Point mutations in a nanobody against a CARD domain-containing protein

The starting design is a nanobody (VHH) that sits against a largely helical face of a CARD domain-containing protein from Pseudocrenilabrinae, using all three CDR loops and part of its framework. Structures and binding changes alike are computed rather than measured, and reflect how a model rates each variant's predicted interface.

Target: ALSEKPKKKENKQKAKKKGQKHFVDEHRSKLIQRVSNIAPILDDLLQKDFIDEEVYADIRAHKTPQEKMRNLLSHIVKDGDTSKEAFYQVLRKHQKMLIENLIQNSTK

Starting design: EVQLVESGGGLVQPGRSLTLSCAASGFTSRIKMMGWYRQAPGKQRELVAAIHREYPIYADSVKGRFTISRDNAKNSIYLQMNSLRPEDTALYYCAAGLRNLSGDYWGQGTQVTVSS

Co-folded model of the target and the binder:
């Protein structure tokens, strides 16, 4: 469909994948590759108590931005819908141009 | 354990407002987050709004129209729904949990119907 991407696939996927993937799930690999400054994102999530000190410290212990993001996403996805939405809003705040670019390039 | 009781649903005209309430009772020390999901016929249940401490979260489809608030003394949350549209028609569920809303505590739901 551009209404949906490929029309035939859309029909076959409705039974199990009816709900759209969350932005965070859809763009996982691009978030890992393209977000380099993780610190303000982590600080914001900690301040709002969407991650605790233990998770914050664990993520900071990784050596590359890619590993930090990979591990952050693991925690966010495990915590469910509210954590994904909170993270998305923090991303929109701190990575505005990247997030808007990803939204513009998404199919319907 | 914990019980959630929704109220405030009903039939309203498009463009009007409605306020949902959800009161938590029982062993509420386990609750840090509360919020609202909705499910329209034939669709997946979706997050509408949640509040963790003082920090609200809104789905894009309701941002700017809906406001979630919390009264800690009453262990209650409220959802002020303004500028209601037919696509807001759904069964609205209150949910509560420690760090997320999935799987912990759910109310029975209150119906909101927006029809012309």
């Amino acid at each position: 469909a551009l209404s949906e991407k490929p029309k035939k696939k859309e029909n076959k996927q409705k039974a199990k994948k009816k709900g759209q993937k969350h932005f965070v799930d859809e763009h996982r690999s691009k978030l890992i590759q393209r977000v380099s400054n993780i610190a303000p994102i982590l600080d914001d999530l900690l301040q709002k108590d969407f991650i605790d000190e233990e998770v914050y410290a664990d993520i900071r212990a990784h050596k590359t931005p890619q590993e930090k993001m990979r591990n952050l996403l693991s925690h966010i996805v495990k915590d469910g819908d509210t954590s994904k939405e909170a993270f998305y809003q923090v991303l929109r705040k701190h990575q505005k141009m990247l997030i808007e670019n990803l939204i513009q390039n998404s199919t319907k | 354990e914990v019980q959630l009781v929704e109220s405030g649903g009903g039939l309203v005209q498009p463009g009007r407002s409605l306020t949902l309430s959800c009161a938590a009772s029982g062993f509420t020390s386990r609750i840090k987050m509360m919020g609202w999901y909705r499910q329209a016929p034939g669709k997946q249940r979706e997050l509408v709004a949640a509040i963790h401490r003082e920090y609200p979260i809104y789905a894009d489809s309701v941002k700017g129209r809906f406001t979630i608030s919390r009264d800690n003394a009453k262990n209650s949350i409220y959802l002020q729904m303004n500028s209601l549209r037919p696509e807001d028609t759904a069964l609205y569920y209150c949910a509560a949990g420690l760090r997320n809303l999935s799987g912990d505590y759910w109310g029975q739901g209150t119906q909101v119907t927006v029809s012309s």

Numbering is sequential along each chain. In CDR2, His52 hydrogen-bonds to target Asp49 and rests against it and Phe50, Arg53 forms a salt bridge with the same aspartate, Tyr55 lies on target Lys48, and Ile57 meets target Phe50, Glu85 and Ala86. Met33 of CDR1 contacts target Phe50 and Thr82, while Asn100 and Leu101 of CDR3 reach target Asp79 and Thr82, respectively. Framework residues Tyr37 and Leu47 cover target Asp81, Thr82 and Glu85.

The first trial, arginine 99 to histidine in CDR3, is predicted to impair binding. The arginine only grazes target Asp49, Asp52 and Ser83, yet the variant cannot be placed reliably. Its positive charge may be useful near these acidic residues.

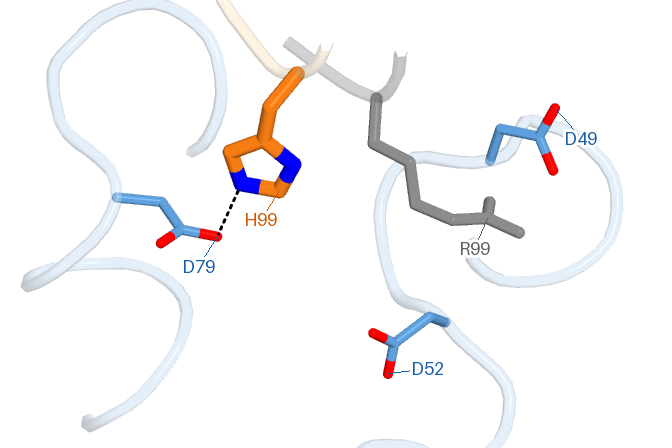
Arginine 99 to histidine, with the old side chain gray, the new one orange, and target Asp49, Asp52 and Asp79 blue. Each close-up shows one of several predicted models, with close polar atoms joined by dashes; the description keeps to bonds found in a majority of the models.

Alanine 50 to serine, in CDR2, underperforms in silico. The alanine lightly touches target Thr82, and adding a hydroxyl leaves the pose uncertain. So faint a contact does not explain the result.

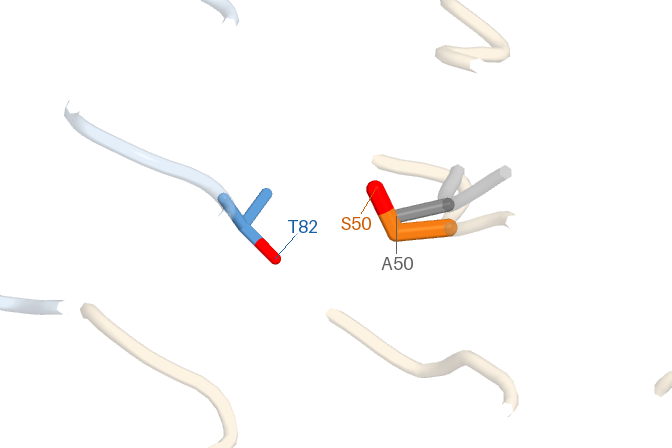
Alanine 50 to serine beside target Thr82.

Isoleucine 57 to proline is predicted to be deleterious. The isoleucine lies against target Phe50, Glu85 and Ala86, whereas the variant has no dependable pose. Proline probably supplies too little of that nonpolar surface and may distort the CDR2 backbone.

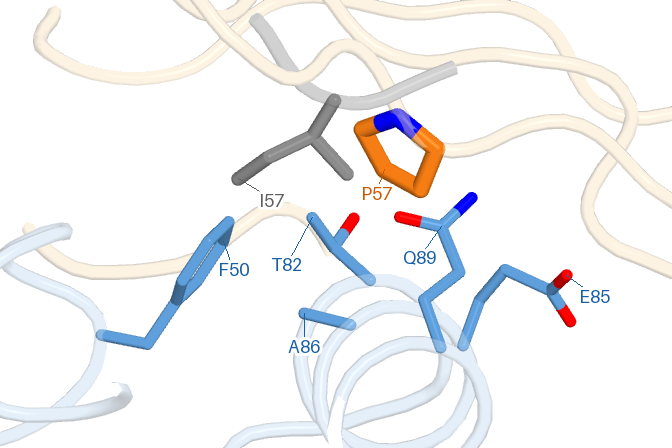
Isoleucine 57 to proline near target Phe50, Glu85 and Ala86.

Tyrosine 55 to methionine gives a poorer predicted binder. The ring that rests on target Lys48 gives way to a flexible chain, and the docking becomes uncertain, suggesting that hydrophobicity alone is insufficient.

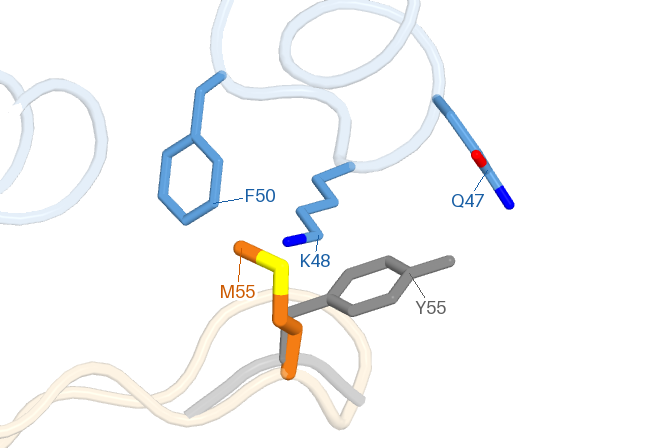
Tyrosine 55 to methionine, laid onto the earlier design's pose, with target Gln47, Lys48 and Phe50.

Tyrosine 55 to threonine is predicted to impair binding. No reliable complex emerges. Threonine keeps a hydroxyl but is probably too short to replace the ring against target Lys48.

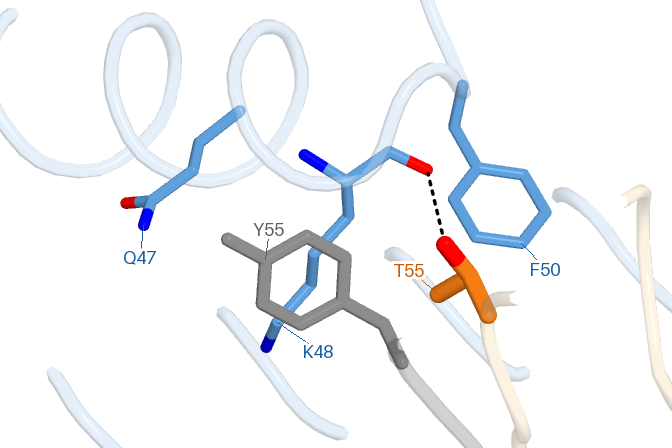
Tyrosine 55 to threonine near target Gln47, Lys48 and Phe50.

Tyrosine 55 to arginine underperforms the baseline in silico. Its placement is also unresolved, and it would bring a positive charge near target Lys48. Together, the three replacements suggest that this position favors an aromatic ring.

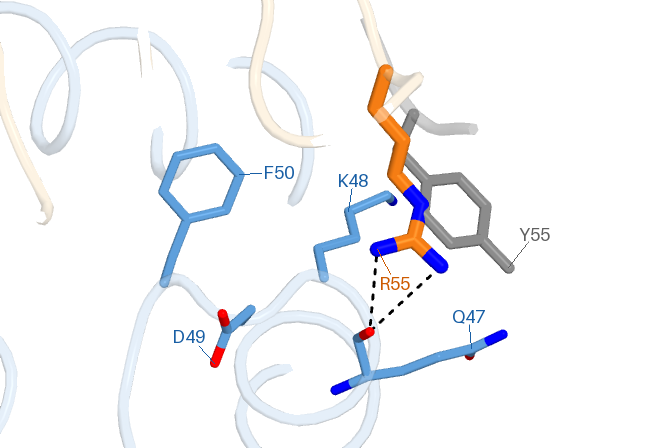
Tyrosine 55 to arginine with target Gln47, Lys48, Asp49 and Phe50.

Histidine 52 to isoleucine is predicted to improve binding greatly and becomes the baseline. Isoleucine gives up the hydrogen bonds to target Asp49 but stays against Phe50. The nanobody shifts, and Lys32 of CDR1 now engages that aspartate through packing, a salt bridge and a hydrogen bond to its backbone. Binder Met33 leaves target Phe50, and binder Lys63 and Asn100 lose hydrogen bonds to target Gln89 and Asp79. The gain plausibly comes from better-matched partners: a nonpolar side chain for the phenyl ring and a lysine for the carboxylate.

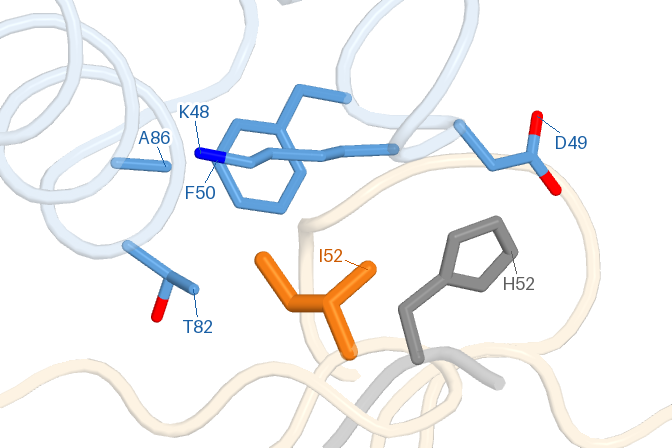
Histidine 52 to isoleucine near target Asp49, Phe50 and Thr82.

Leucine 101 to glutamine is predicted to be strongly deleterious. In the new baseline, this CDR3 leucine nestles against target Phe50, Thr82 and Ser83, while glutamine merely brushes Lys78 and Asp79. The pose moves, and binder Lys32 abandons target Asp49 for Phe50 and Asp79. A polar amide appears ill suited to the leucine's site.

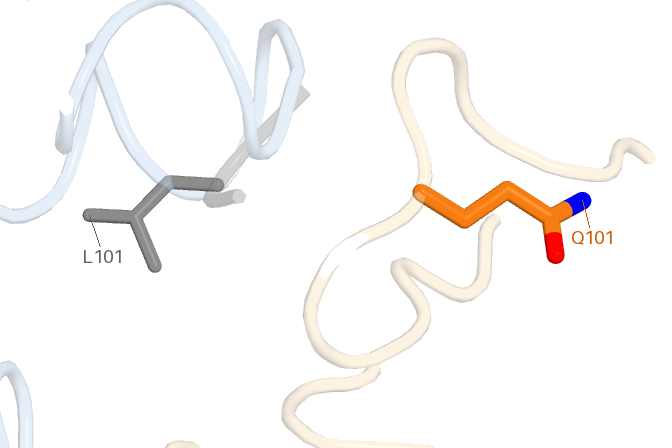
Leucine 101 to glutamine, with the old binder laid onto the new pose.

Isoleucine 57 to serine yields a far poorer predicted binder. The complex is no longer modelled with confidence. As with proline, the likely cause is the loss of nonpolar bulk against target Phe50, Glu85 and Ala86.

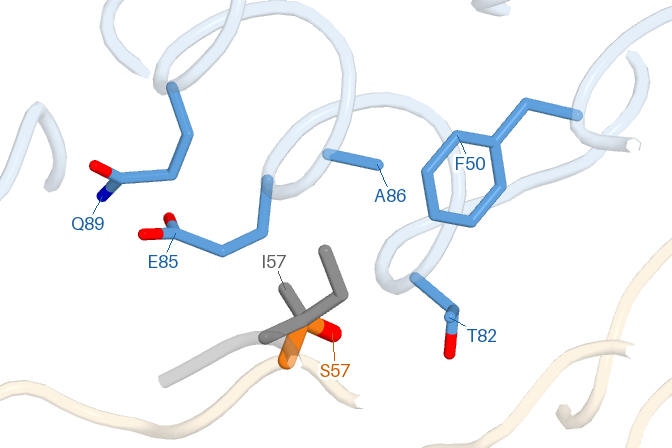
Isoleucine 57 to serine near target Phe50, Glu85 and Ala86.

Lysine 32 to arginine underperforms in silico. Arginine retains the salt bridge and hydrogen bond to target Asp49 but loses the close packing. As the pose adjusts, binder Ile57 gains contact with target Gln89, while binder Leu101 parts from target Ser83 and binder Ser102 loses its hydrogen bond to target Asp79. The larger charged group may be accommodated at the expense of CDR3.

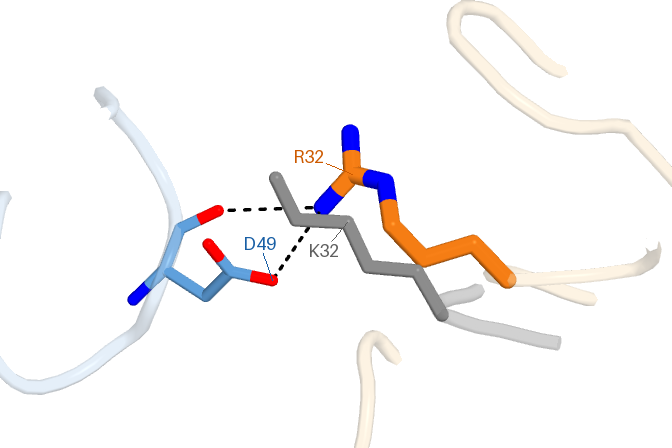
Lysine 32 to arginine beside target Asp49.

Alanine 59 to lysine, in CDR2, is predicted to impair binding. Where alanine hardly reaches target Glu85, lysine lies along it and forms a salt bridge. Binder Asp60 gains contact with target Tyr88, and both it and binder Lys63 hydrogen-bond to target Gln89. Although binder Ser102 loses its bond to target Asp79, these mostly favorable-looking changes do not readily explain the outcome.

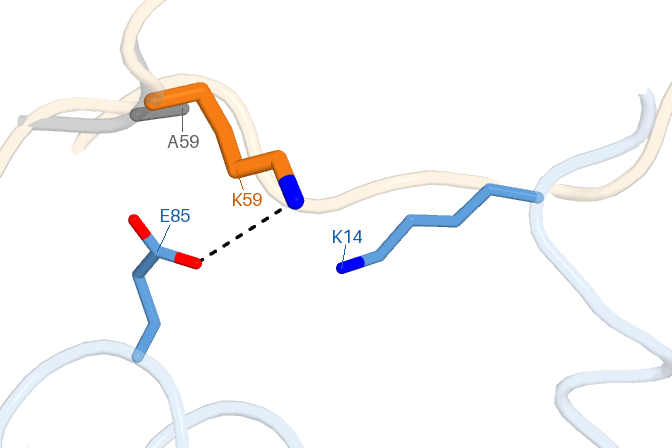
Alanine 59 to lysine with target Lys14 and Glu85.

Methionine 33 to isoleucine, in CDR1, makes a poorer predicted binder. A marginal contact with target Thr82 becomes firmer, which does not account for the decline. The branched side chain may fit the nanobody itself less well.

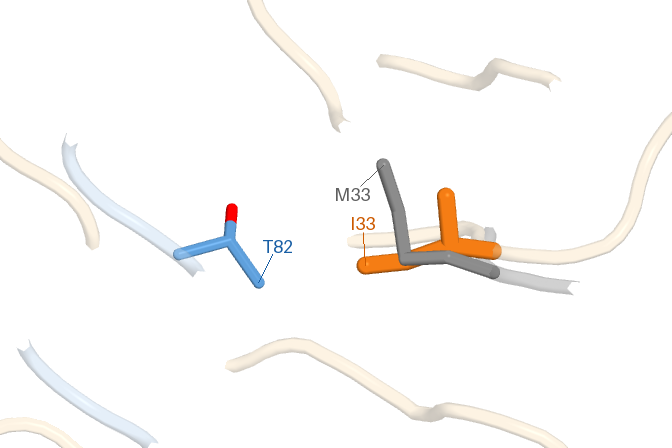
Methionine 33 to isoleucine beside target Thr82.

Leucine 101 to valine underperforms by a wide margin in silico. Valine leaves target Phe50, Thr82 and Ser83 and only skims Lys78 and Asp79. In the altered pose, binder Lys32 trades target Asp49 for Asp79, and binder Met33 and Asp104 pick up target Ser83 and Thr82. Since valine is also nonpolar, leucine's reach and shape seem to matter.

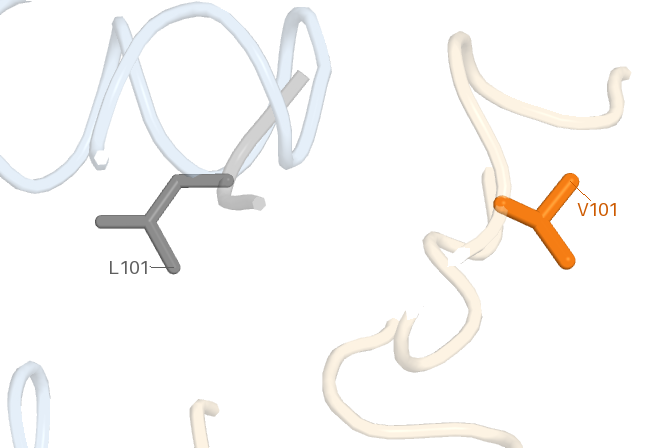
Leucine 101 to valine, with the old binder laid onto the new pose.

Asparagine 100 to valine, in CDR3, is predicted to impair binding severely. Asparagine makes only glancing contact with target Asp79, whereas valine settles on Asp49 and Phe50. The nanobody moves, bringing its Leu101 to target Ala86 and separating its Lys32 from target Asp49. The new nonpolar group may displace the aspartate's better-suited charged partner.

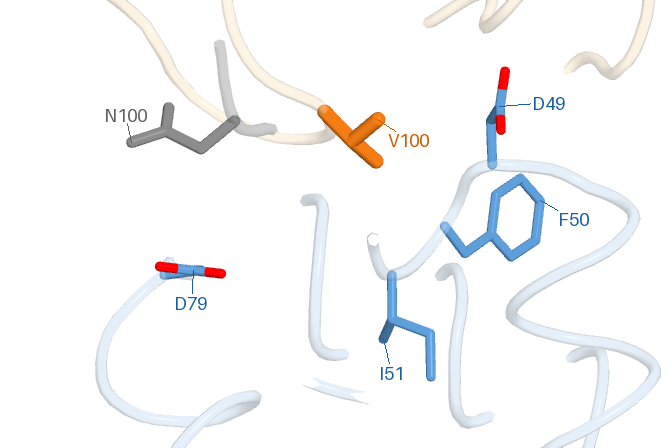
Asparagine 100 to valine with target Asp49, Phe50, Ile51 and Asp79.

Serine 102 to arginine, in CDR3, is predicted to be beneficial and joins Ile52 in the baseline. Serine hydrogen-bonds to the backbone of target Asp79. Arginine bonds to that backbone through its own main chain, lies against the residue and adds a salt bridge. A long, positive side chain apparently complements this acidic edge of the site.

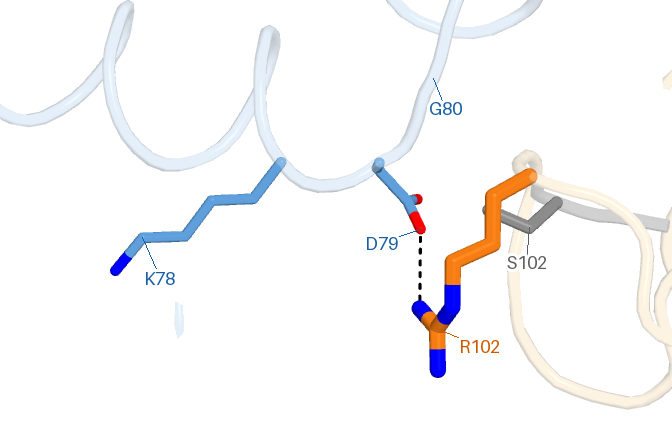
Serine 102 to arginine near target Lys78, Asp79 and Gly80.

Glycine 103 to proline, in CDR3, is predicted to be neutral and is not carried forward. Neither residue contacts the target consistently. Binder Arg53 exchanges its salt bridge with target Asp49 for a hydrogen bond to the Gln47 backbone, and binder Arg102 loses its main-chain bond. Binder Ile52 and Asn100 gain packing against target Asp49 and Asp79, so gains and losses may cancel.

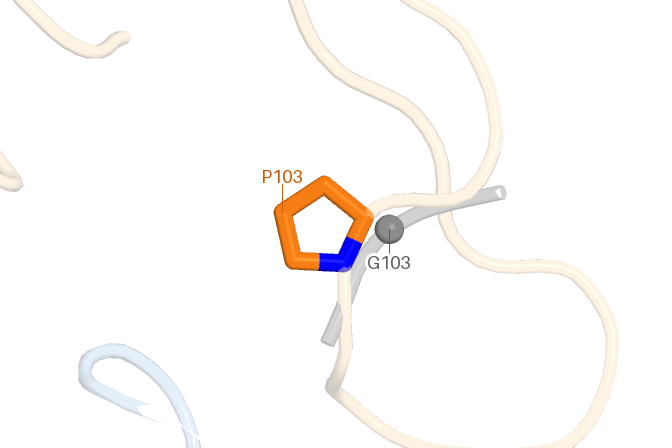
Glycine 103 to proline, with no target residue close enough to be drawn.

Leucine 101 to tyrosine produces a much poorer predicted binder. Leucine's packing against target Phe50, Thr82 and Ser83 and its main-chain bond to Asp79 give way to a hydrogen bond to the Asp49 backbone. The pose changes, and although binder Arg102 reaches the backbone of target Lys78, binder Lys32 and Arg53 lose interactions with target Asp49. The ring is probably too large for the leucine's site.

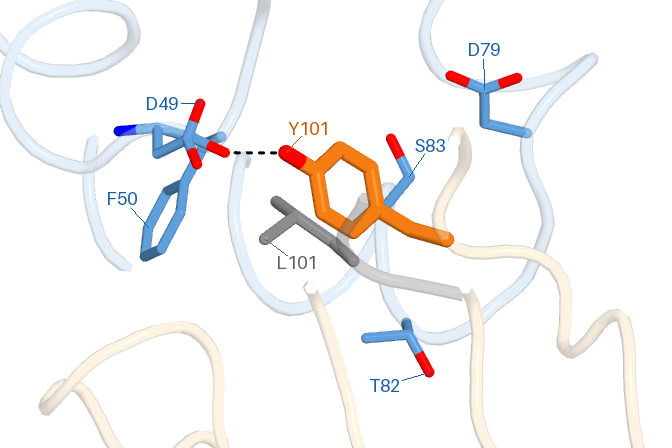
Leucine 101 to tyrosine with target Asp49, Phe50, Asp79, Thr82 and Ser83.

Leucine 101 to asparagine is predicted to be highly deleterious. Like glutamine, it forfeits the leucine's contacts and scarcely meets target Lys78 and Asp79. In the shifted complex, binder Asp60 pairs with target Arg92, but binder Lys32 loses its salt bridge to target Asp49. A roughly leucine-like shape seems insufficient when the side chain is polar.

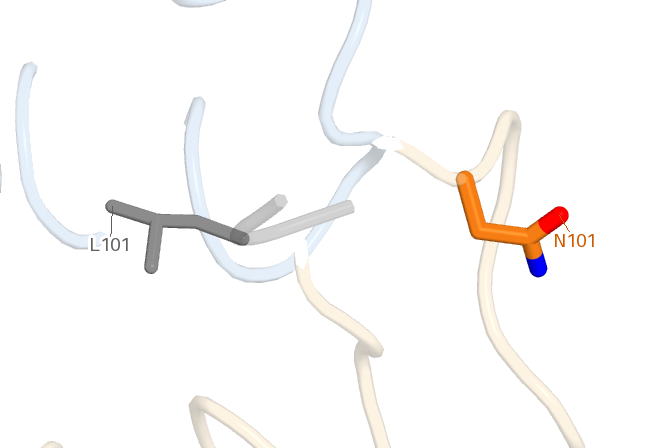
Leucine 101 to asparagine, with the old binder laid onto the new pose.

The best design carries two mutations, histidine 52 to isoleucine and serine 102 to arginine. It far outperforms the starting design in silico, and its interface is predicted with confidence.

Final design: EVQLVESGGGLVQPGRSLTLSCAASGFTSRIKMMGWYRQAPGKQRELVAAIIREYPIYADSVKGRFTISRDNAKNSIYLQMNSLRPEDTALYYCAAGLRNLRGDYWGQGTQVTVSS

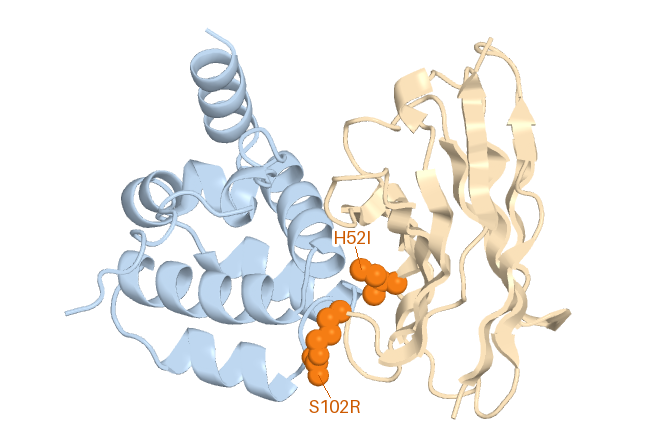
The whole final complex, with the target pale blue, the binder pale orange and the side chains that differ from the start as orange spheres.

The predictions favor a binder that covers target Phe50, Thr82 and their neighbors with well-fitted aliphatic side chains: isoleucine at binder positions 52 and 57, and leucine at 101. Around this center, they favor positive charges facing the target's aspartates, with binder Lys32 and Arg53 at Asp49 and binder Arg102 at Asp79, along with the ring of binder Tyr55 against target Lys48. They disfavor polar, shorter or bulkier replacements for binder Leu101, proline or serine at 57, loss of the ring at 55, and valine at 100. Mutations that pull binder Lys32 away from target Asp49 consistently fare badly in silico, and even a conservative substitution or an added salt bridge can lower predicted binding.